# Substitutions in a minibinder against a Bacillaceae DinB family protein

The target is a DinB family protein from Bacillaceae, possibly a single domain of it.

Target sequence: MNVIKQFGLIAAYLEELKIVENDELFFKPIGLGKWSSAAIVAHLYFWDQYIQNDRLPLMLKLDSLPRGEVDVQEINNEAETFAHSGFSKNELIDKFISNRRNLIEVLGIVDLQKGFSIGEHNFTIEKYFEGMVEHDAHHMKQIKAIIN

The site is largely helical and includes H43, W47, R55, Q73, N76, M132, H135, H138 and H139, with a loop from L32 to W35 and the strand residue H121.

Starting 94-residue minibinder: SNEEEIEKIIEILKRLIEIAEEILKKGENVAESFRSNEEADNLVDELIEKIYKYLKEDEEIMKILKEFNSVYEAPESLNDELLEILKELLEKVQ

This is the structural model for those sequences.
């Protein structure tokens, strides 16, 4: 399965989750000291926006990228706050899916073999998004463990 | 007792550091590899739970744990970033 198709898998899973009666469980932490499923979805949404807006244009333009200037804790904290600010489960899922589909469309028209580096590490756009697919799988596992 | 649980936390931290050093020898990313390694991922879950249960009043440890979790869950990190945080956490718990 190519990376673009794999990058759509979590959106497909979350679309199916919209019809499951699990709203209360969706907003509870998945474990002590951990995020809720809602916070995980918002986390994916915020990071997709960051990657689409701040990283992908540089990957296409440059051969050597600076490290991201974003404060990782700040993005994650803002996503958690956003998730618990009054949106429904389906509103959060729809926001993520809509934005993820836009990013997938962009990936469909760029050169996935375009190379670049971040520090000492070499990537192609394909390899970078293979990492994002593994990140998606991690979070999908976390949500499935609680919600199914 | 709390001291027995703290010793378990130390054991988890040492095991995670050992796994992370093996990952770095291969030139791989620690956070990414932990997430796909069942033993490491389970130990991360246990670590967070135990620190939250038994060390939550230690503001410095909780700050480091939050940094750890943010890097672990983020889609982009430096290869050794998580290892450096684990070492800091072990030093503070000991």
């Amino acid at each position: 399965m190519n990376v673009i198709k794999q990058f759509g898998l979590i959106a497909a899973y979350l679309e199916e989750l919209k019809i499951v009666e699990n709203d209360e469980l969706f907003f509870k932490p998945i474990g002590l000291g951990k995020w809720s499923s809602a916070a995980i979805v918002a986390h994916l949404y915020f990071w997709d926006q960051y990657i689409q807006n701040d990283r992908l244009p540089l990957m296409l333009k440059l051969d050597s990228l600076p490290r991201g200037e974003v404060d990782v804790q700040e993005i994650n904290n803002e996503a958690e706050t956003f998730a618990h600010s009054g949106f429904s489960k389906n509103e959060l899922i729809d926001k993520f899916i809509s934005n993820r589909r836009n990013l997938i469309e962009v990936l469909g028209i760029v050169d996935l073999q375009k190379g670049f580096s971040i520090g000492e590490h070499n990537f192609t756009i394909e390899k970078y998004f293979e990492g994002m697919v593994e990140h998606d799988a991690h979070h999908m596992k976390q949500i499935k463990a609680i919600i199914n | 007792s709390n001291e027995e649980e703290i010793e378990k936390i130390i054991e988890i931290l040492k095991r995670l550091i050992e796994i992370a050093e093996e990952i770095l020898k291969k030139g791989e990313n620690v956070a990414e590899s932990f997430r796909s390694n069942e033993e490491a991922d389970n130990l991360v879950d246990e670590l967070i739970e135990k620190i939250y249960k038994y060390l939550k009043e230690d503001e410095e440890i909780m700050k480091i744990l939050k940094e750890f979790n943010s890097v672990y869950e983020a889609p982009e990190s430096l290869n050794d970033e998580l290892l450096e945080i684990l070492k800091e956490l072990l030093e503070k718990v000991q």

All structures and effects are computed, and none is measured experimentally. Each mutant is built on and compared with the incumbent, the best design so far. Substitutions are in the binder, and numbered residues belong to the target unless labelled "binder".

## 1. Position 52

Y to P at position 52 is predicted to bind worse. The tyrosine, in helix 3, rests against L32 and G33, whereas proline makes no lasting contact. Losing the ring probably uncovers this loop, and proline may also distort the helix.

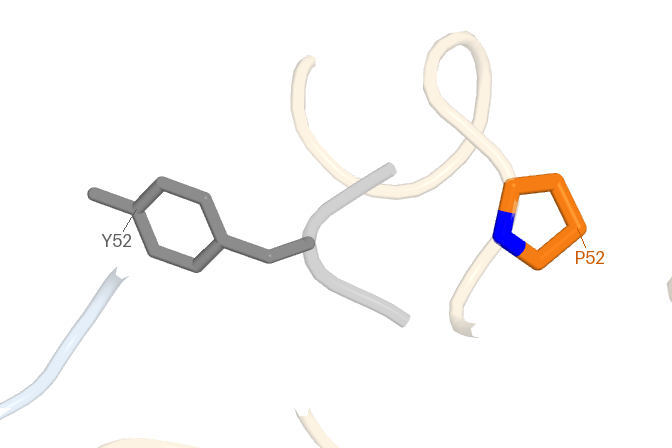
Y to P at position 52, superimposed on the new pose, with the old side chain gray, the new one orange and no target residue (blue in other close-ups) near enough to draw. In every panel, a dashed line is a polar contact in that particular model; the text counts only contacts that most of the models share.

## 2. Positions 32, 45 and 73

Combining E to L at position 32, D to I at 45 and E to R at 73 makes binding far less likely, by the model. No reliable pose emerges. In the incumbent, binder E32 lies near the like-charged E134, binder D45 forms a salt bridge with K34, and binder E73 hydrogen-bonds to H138 and Q142. Reversing the charge at 73 is a plausible cause, though not isolated.

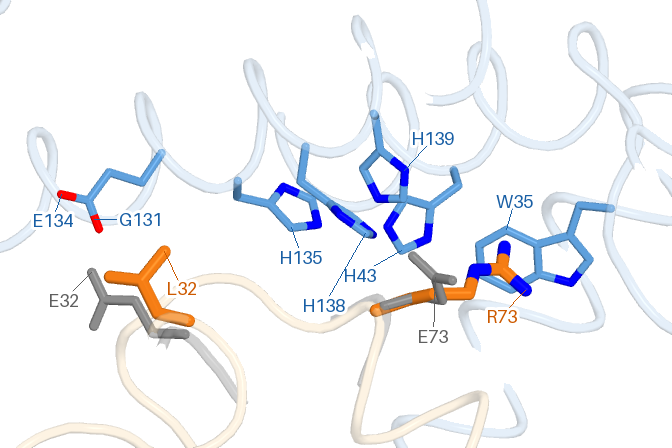
E to R at 73 and E to L at 32, overlaid on the earlier pose near W35, H43, E134, H135, H138 and H139.

## 3. Positions 35 and 45

R to H at position 35 with D to W at 45 leaves predicted affinity about unchanged. Histidine keeps the arginine's contact with H138 and adds hydrogen bonds to E134 and K141. Tryptophan trades the K34 salt bridge for packing along I30, G31 and K34, while binder E73 now pairs with that lysine. Gains and losses may cancel.

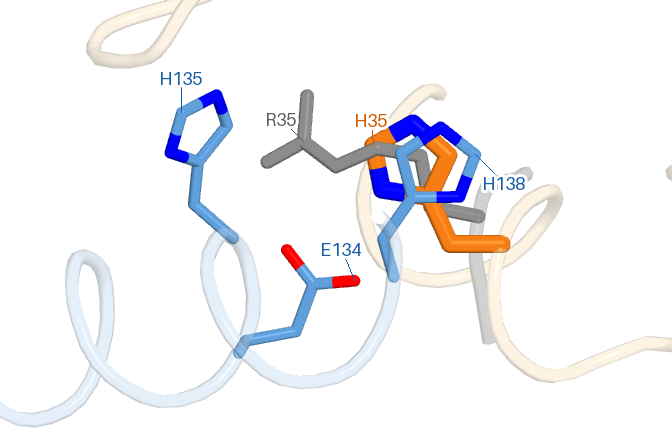
R to H at position 35, with E134, H135 and H138.

## 4. Position 75

P to F at position 75 underperforms in silico. The loop proline nestles against W47, M132 and H135. Phenylalanine keeps the latter two but leaves W47 for Y128 and G131, suggesting that the compact ring fits this hydrophobic patch better.

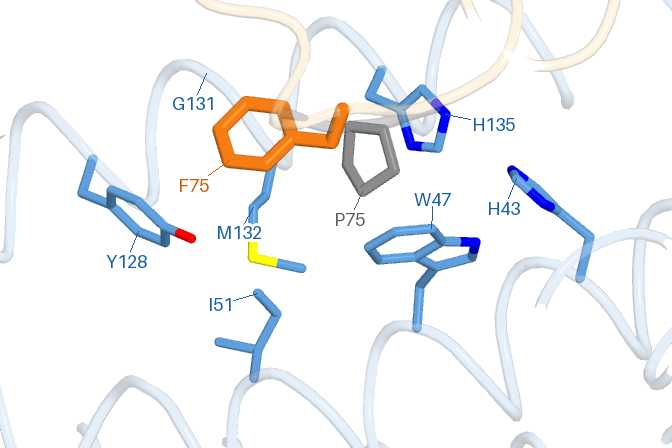
P to F at position 75, with W47, Y128, G131, M132 and H135.

## 5. Positions 32, 45 and 49

The model sees little difference after E to N at position 32, D to W at 45 and E to F at 49. Asparagine only grazes E134, and phenylalanine meets L32 as the glutamate did. Tryptophan lies against I30 and K34, with binder E73 again taking over the salt bridge. This hydrophobic surface brings no evident net gain.

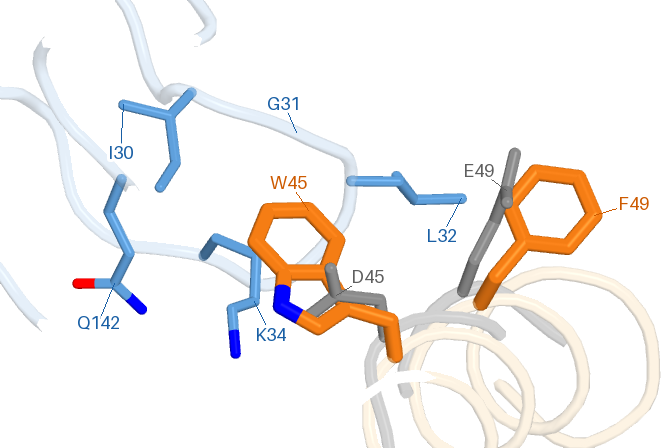
D to W at 45 and E to F at 49, with I30, G31, L32 and K34.

## 6. Positions 32, 70 and 79

Together, E to F at position 32, S to E at 70 and N to Y at 79 are expected to reduce affinity. Phenylalanine hardly reaches G131 and E134. Glutamate retains the serine's partners, Q73 and N76, while tyrosine replaces a hydrogen bond to H121 with packing. Binder I48 also loses K34. The cost cannot be assigned to one substitution.

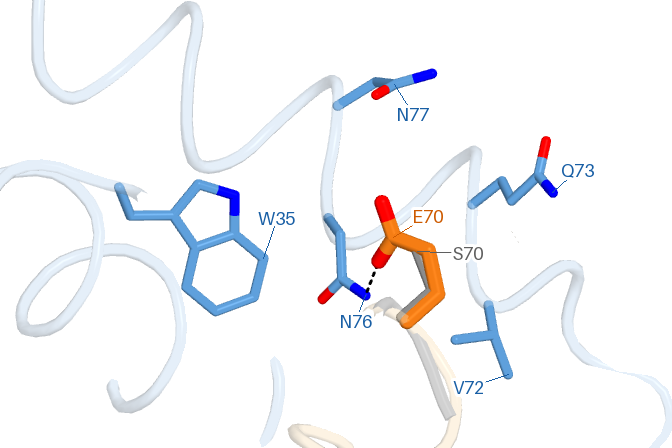
S to E at position 70, with W35, Q73, N76 and N77.

## 7. Position 70

S to L at position 70 is predicted to bind more weakly. Leucine keeps the backbone hydrogen bond to N76 and extends to W35, but binder E73 loses its hydrogen bond to H138. Extra bulk on helix 4 may disturb the neighbouring polar contacts.

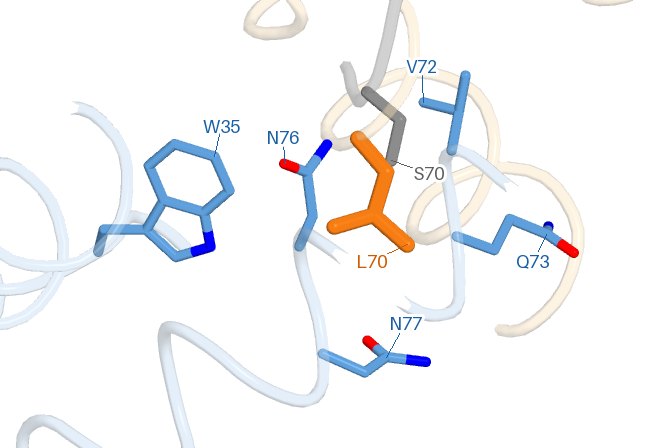
S to L at position 70, with W35, Q73, N76 and N77.

## 8. Positions 32 and 73

With E to D at position 32 and E to K at 73, predicted binding is far worse. The model cannot place the binder with confidence. Since the change at 32 is conservative, suspicion falls on the lysine, which cannot accept hydrogen bonds as the glutamate can among the histidines and Q142.

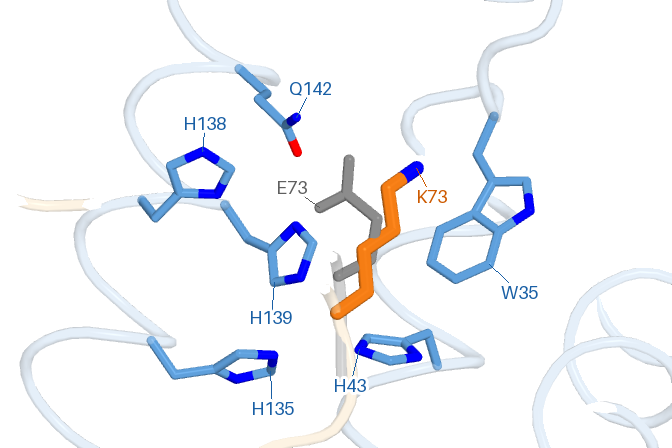
E to K at position 73, with W35, H43, H135, H138, H139 and Q142.

## 9. Positions 32 and 75

E to Y at position 32 plus P to S at 75 underperforms severely in silico. The binding mode becomes uncertain. Serine offers neither proline's rigidity nor its nonpolar surface for W47 and M132, which could explain the result, although the tyrosine may contribute.

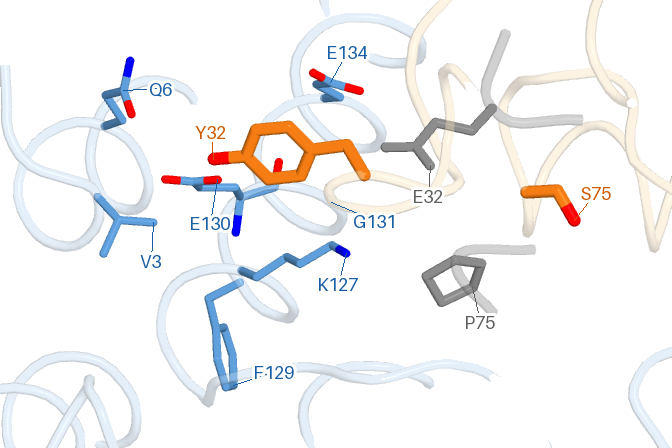
E to Y at 32 and P to S at 75, overlaid on the earlier pose, with K127, F129, E130, G131 and E134.

## 10. Positions 67 and 74

Pairing E to D at position 67 with A to I at 74 is predicted to weaken binding. Aspartate turns a marginal contact with Q73 into a hydrogen bond, and isoleucine touches W47 as alanine did. However, binder E73 loses its hydrogen bond to Q142 and binder I48 loses K34. The branched side chain may crowd the loop.

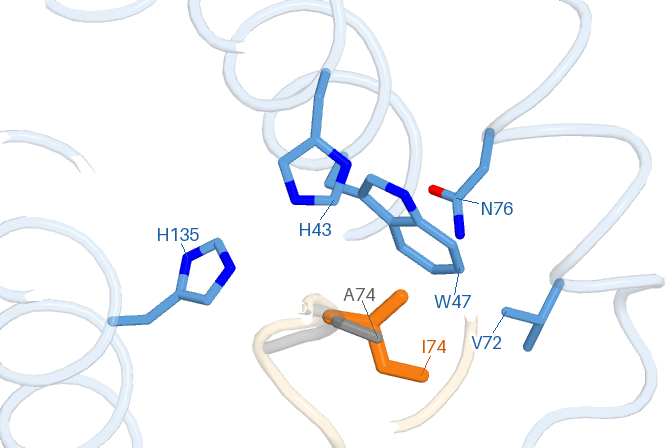
A to I at position 74, with H43, W47, V72, N76 and H135.

## 11. Position 53

K to E at position 53 has essentially no effect on predicted binding. Both side chains merely brush L32, so charge probably matters little at this edge of helix 3.

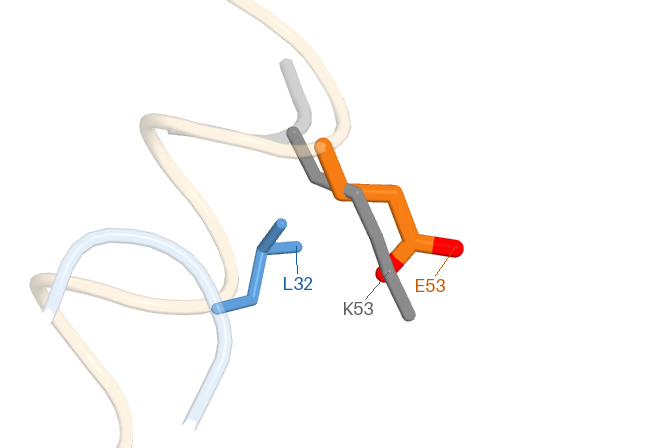
K to E at position 53, beside L32.

## 12. Position 78

L to P at position 78 is expected to enhance affinity. Proline gives up most of the leucine's contact with R67, but hydrogen bonds appear from the binder G27 backbone to H121 and from binder E67 and S70 to Q73. The like-charge approach of binder E32 to E134 also disappears. A stiffer loop may seat the binder better. This mutant becomes the incumbent.

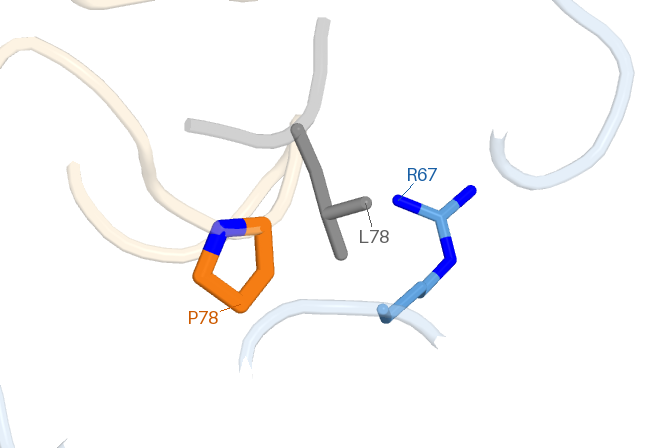
L to P at position 78, beside R67.

## 13. Positions 45 and 52

D to N at position 45 with Y to F at 52 outperforms the incumbent in silico. Asparagine hydrogen-bonds to K34 in place of the salt bridge, and binder E73 pairs with the lysine. Phenylalanine still covers L32 and G33, suggesting that the hydroxyl is dispensable. Their separate contributions are unknown, and both are carried forward.

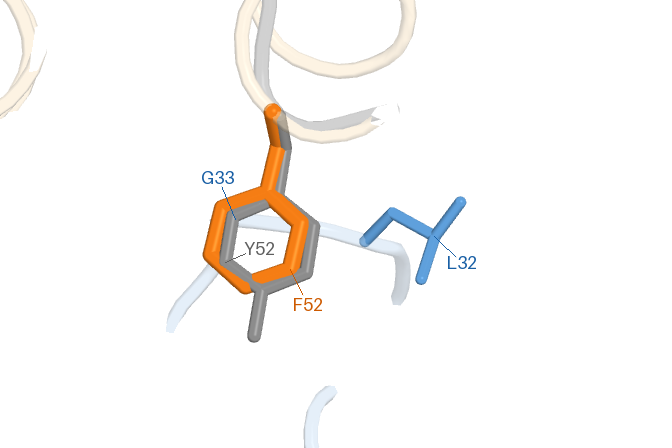
Y to F at position 52, with L32 and G33.

## 14. Positions 69, 73 and 74

A mutant with N to T at position 69, E to I at 73 and A to L at 74 is much less likely to bind, by the model. No dependable pose is found. The original residues at 69 and 74 touch the target only lightly, whereas isoleucine at 73 cannot supply the glutamate's salt bridge or side-chain hydrogen bonds. That loss is the likeliest cause, though crowding at 74 is possible.

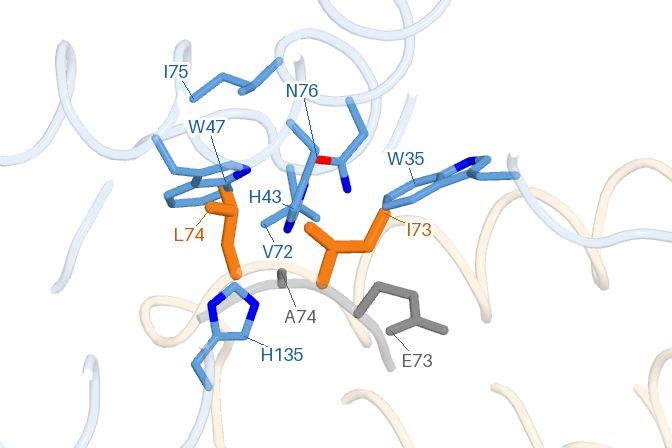
E to I at 73 and A to L at 74, overlaid on the earlier pose near W35, H43, W47, N76 and H135.

## 15. Position 70

S to E at position 70 is predicted to bind far more weakly. Glutamate lies against Q73 and N76, but the hydrogen bonds to Q73 from this position and binder E67 vanish. A new salt bridge between binder R35 and E134 does not compensate. As with leucine, the side chain may simply be too large.

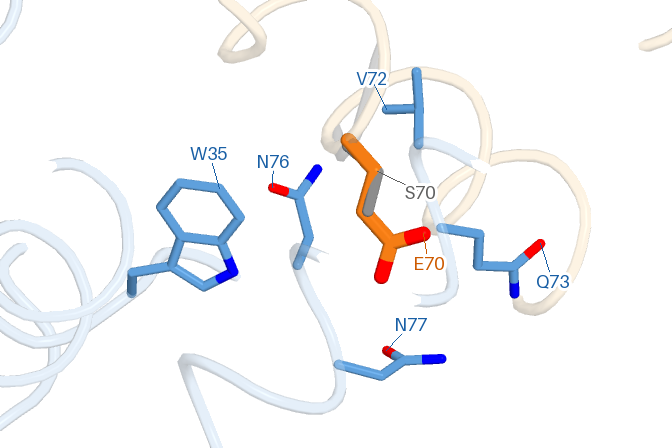
S to E at position 70, with W35, V72, Q73 and N76.

## 16. Position 35

R to K at position 35 is expected to reduce affinity sharply. Both residues reach from helix 2 to H138, and binder S70 exchanges its Q73 hydrogen bond for packing. These contacts do not explain so large an effect. A flat group, present in arginine and histidine, may suit H138 better.

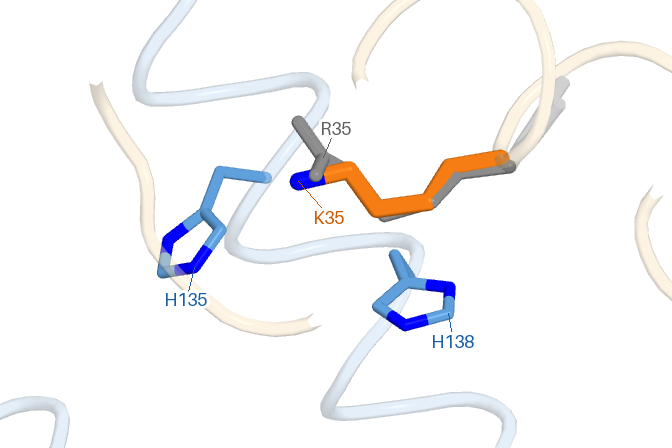
R to K at position 35, with H135 and H138.

## 17. Positions 23, 71 and 84

I to P at position 23, V to Y at 71 and E to K at 84 are together predicted to bind more tightly. Tyrosine settles against V72, which valine only skimmed, while positions 23 and 84 have no persistent target contact before or after. Binder E67 and S70 lose their hydrogen bonds to Q73. The added packing may outweigh this, but its effect is not isolated. All three are retained.

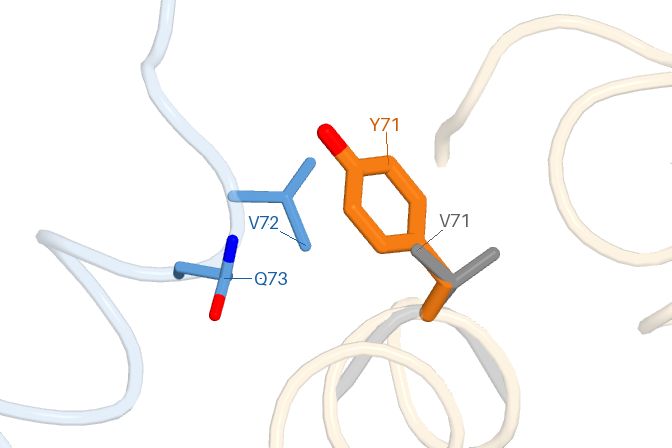
V to Y at position 71, with V72 and Q73.

## The final design and what the target favors

The best design combines the substitutions of mutants 12, 13 and 17. It is predicted to bind far better than the start, with a confidently modelled interface.

Final sequence: SNEEEIEKIIEILKRLIEIAEEPLKKGENVAESFRSNEEADNLVNELIEKIFKYLKEDEEIMKILKEFNSYYEAPESPNDELLKILKELLEKVQ

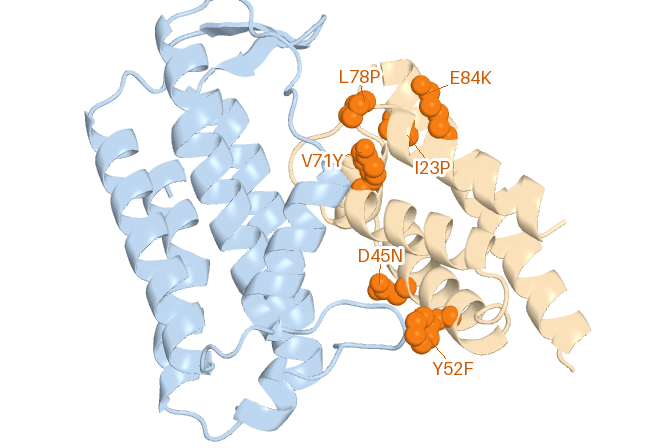
The final complex, with the target pale blue, the binder pale orange and substituted side chains as orange spheres.

The predictions favor an interface centred on helix 4 and the following loop. Binder E73 pairs with K34 and hydrogen-bonds to H138 and Q142, while its backbone engages H43, H135 and H139. Around it, they favor a small serine at 70 beside Q73 and N76, and a compact proline at 75 against W47 and M132. Binder E76, never varied, adds a salt bridge to R55.

Farther out, the model prefers an aromatic ring at 52 over L32 and G33, arginine over lysine at 35, and proline at 78. Asparagine at 45 and tyrosine at 71 belong to favorable combinations, and position 53 accepts either charge.

The predictions argue against proline at 52, larger residues at 70 and replacing the proline at 75. They also disfavor bulk at 74 and loss of the glutamate at 73, although those changes occur only alongside others.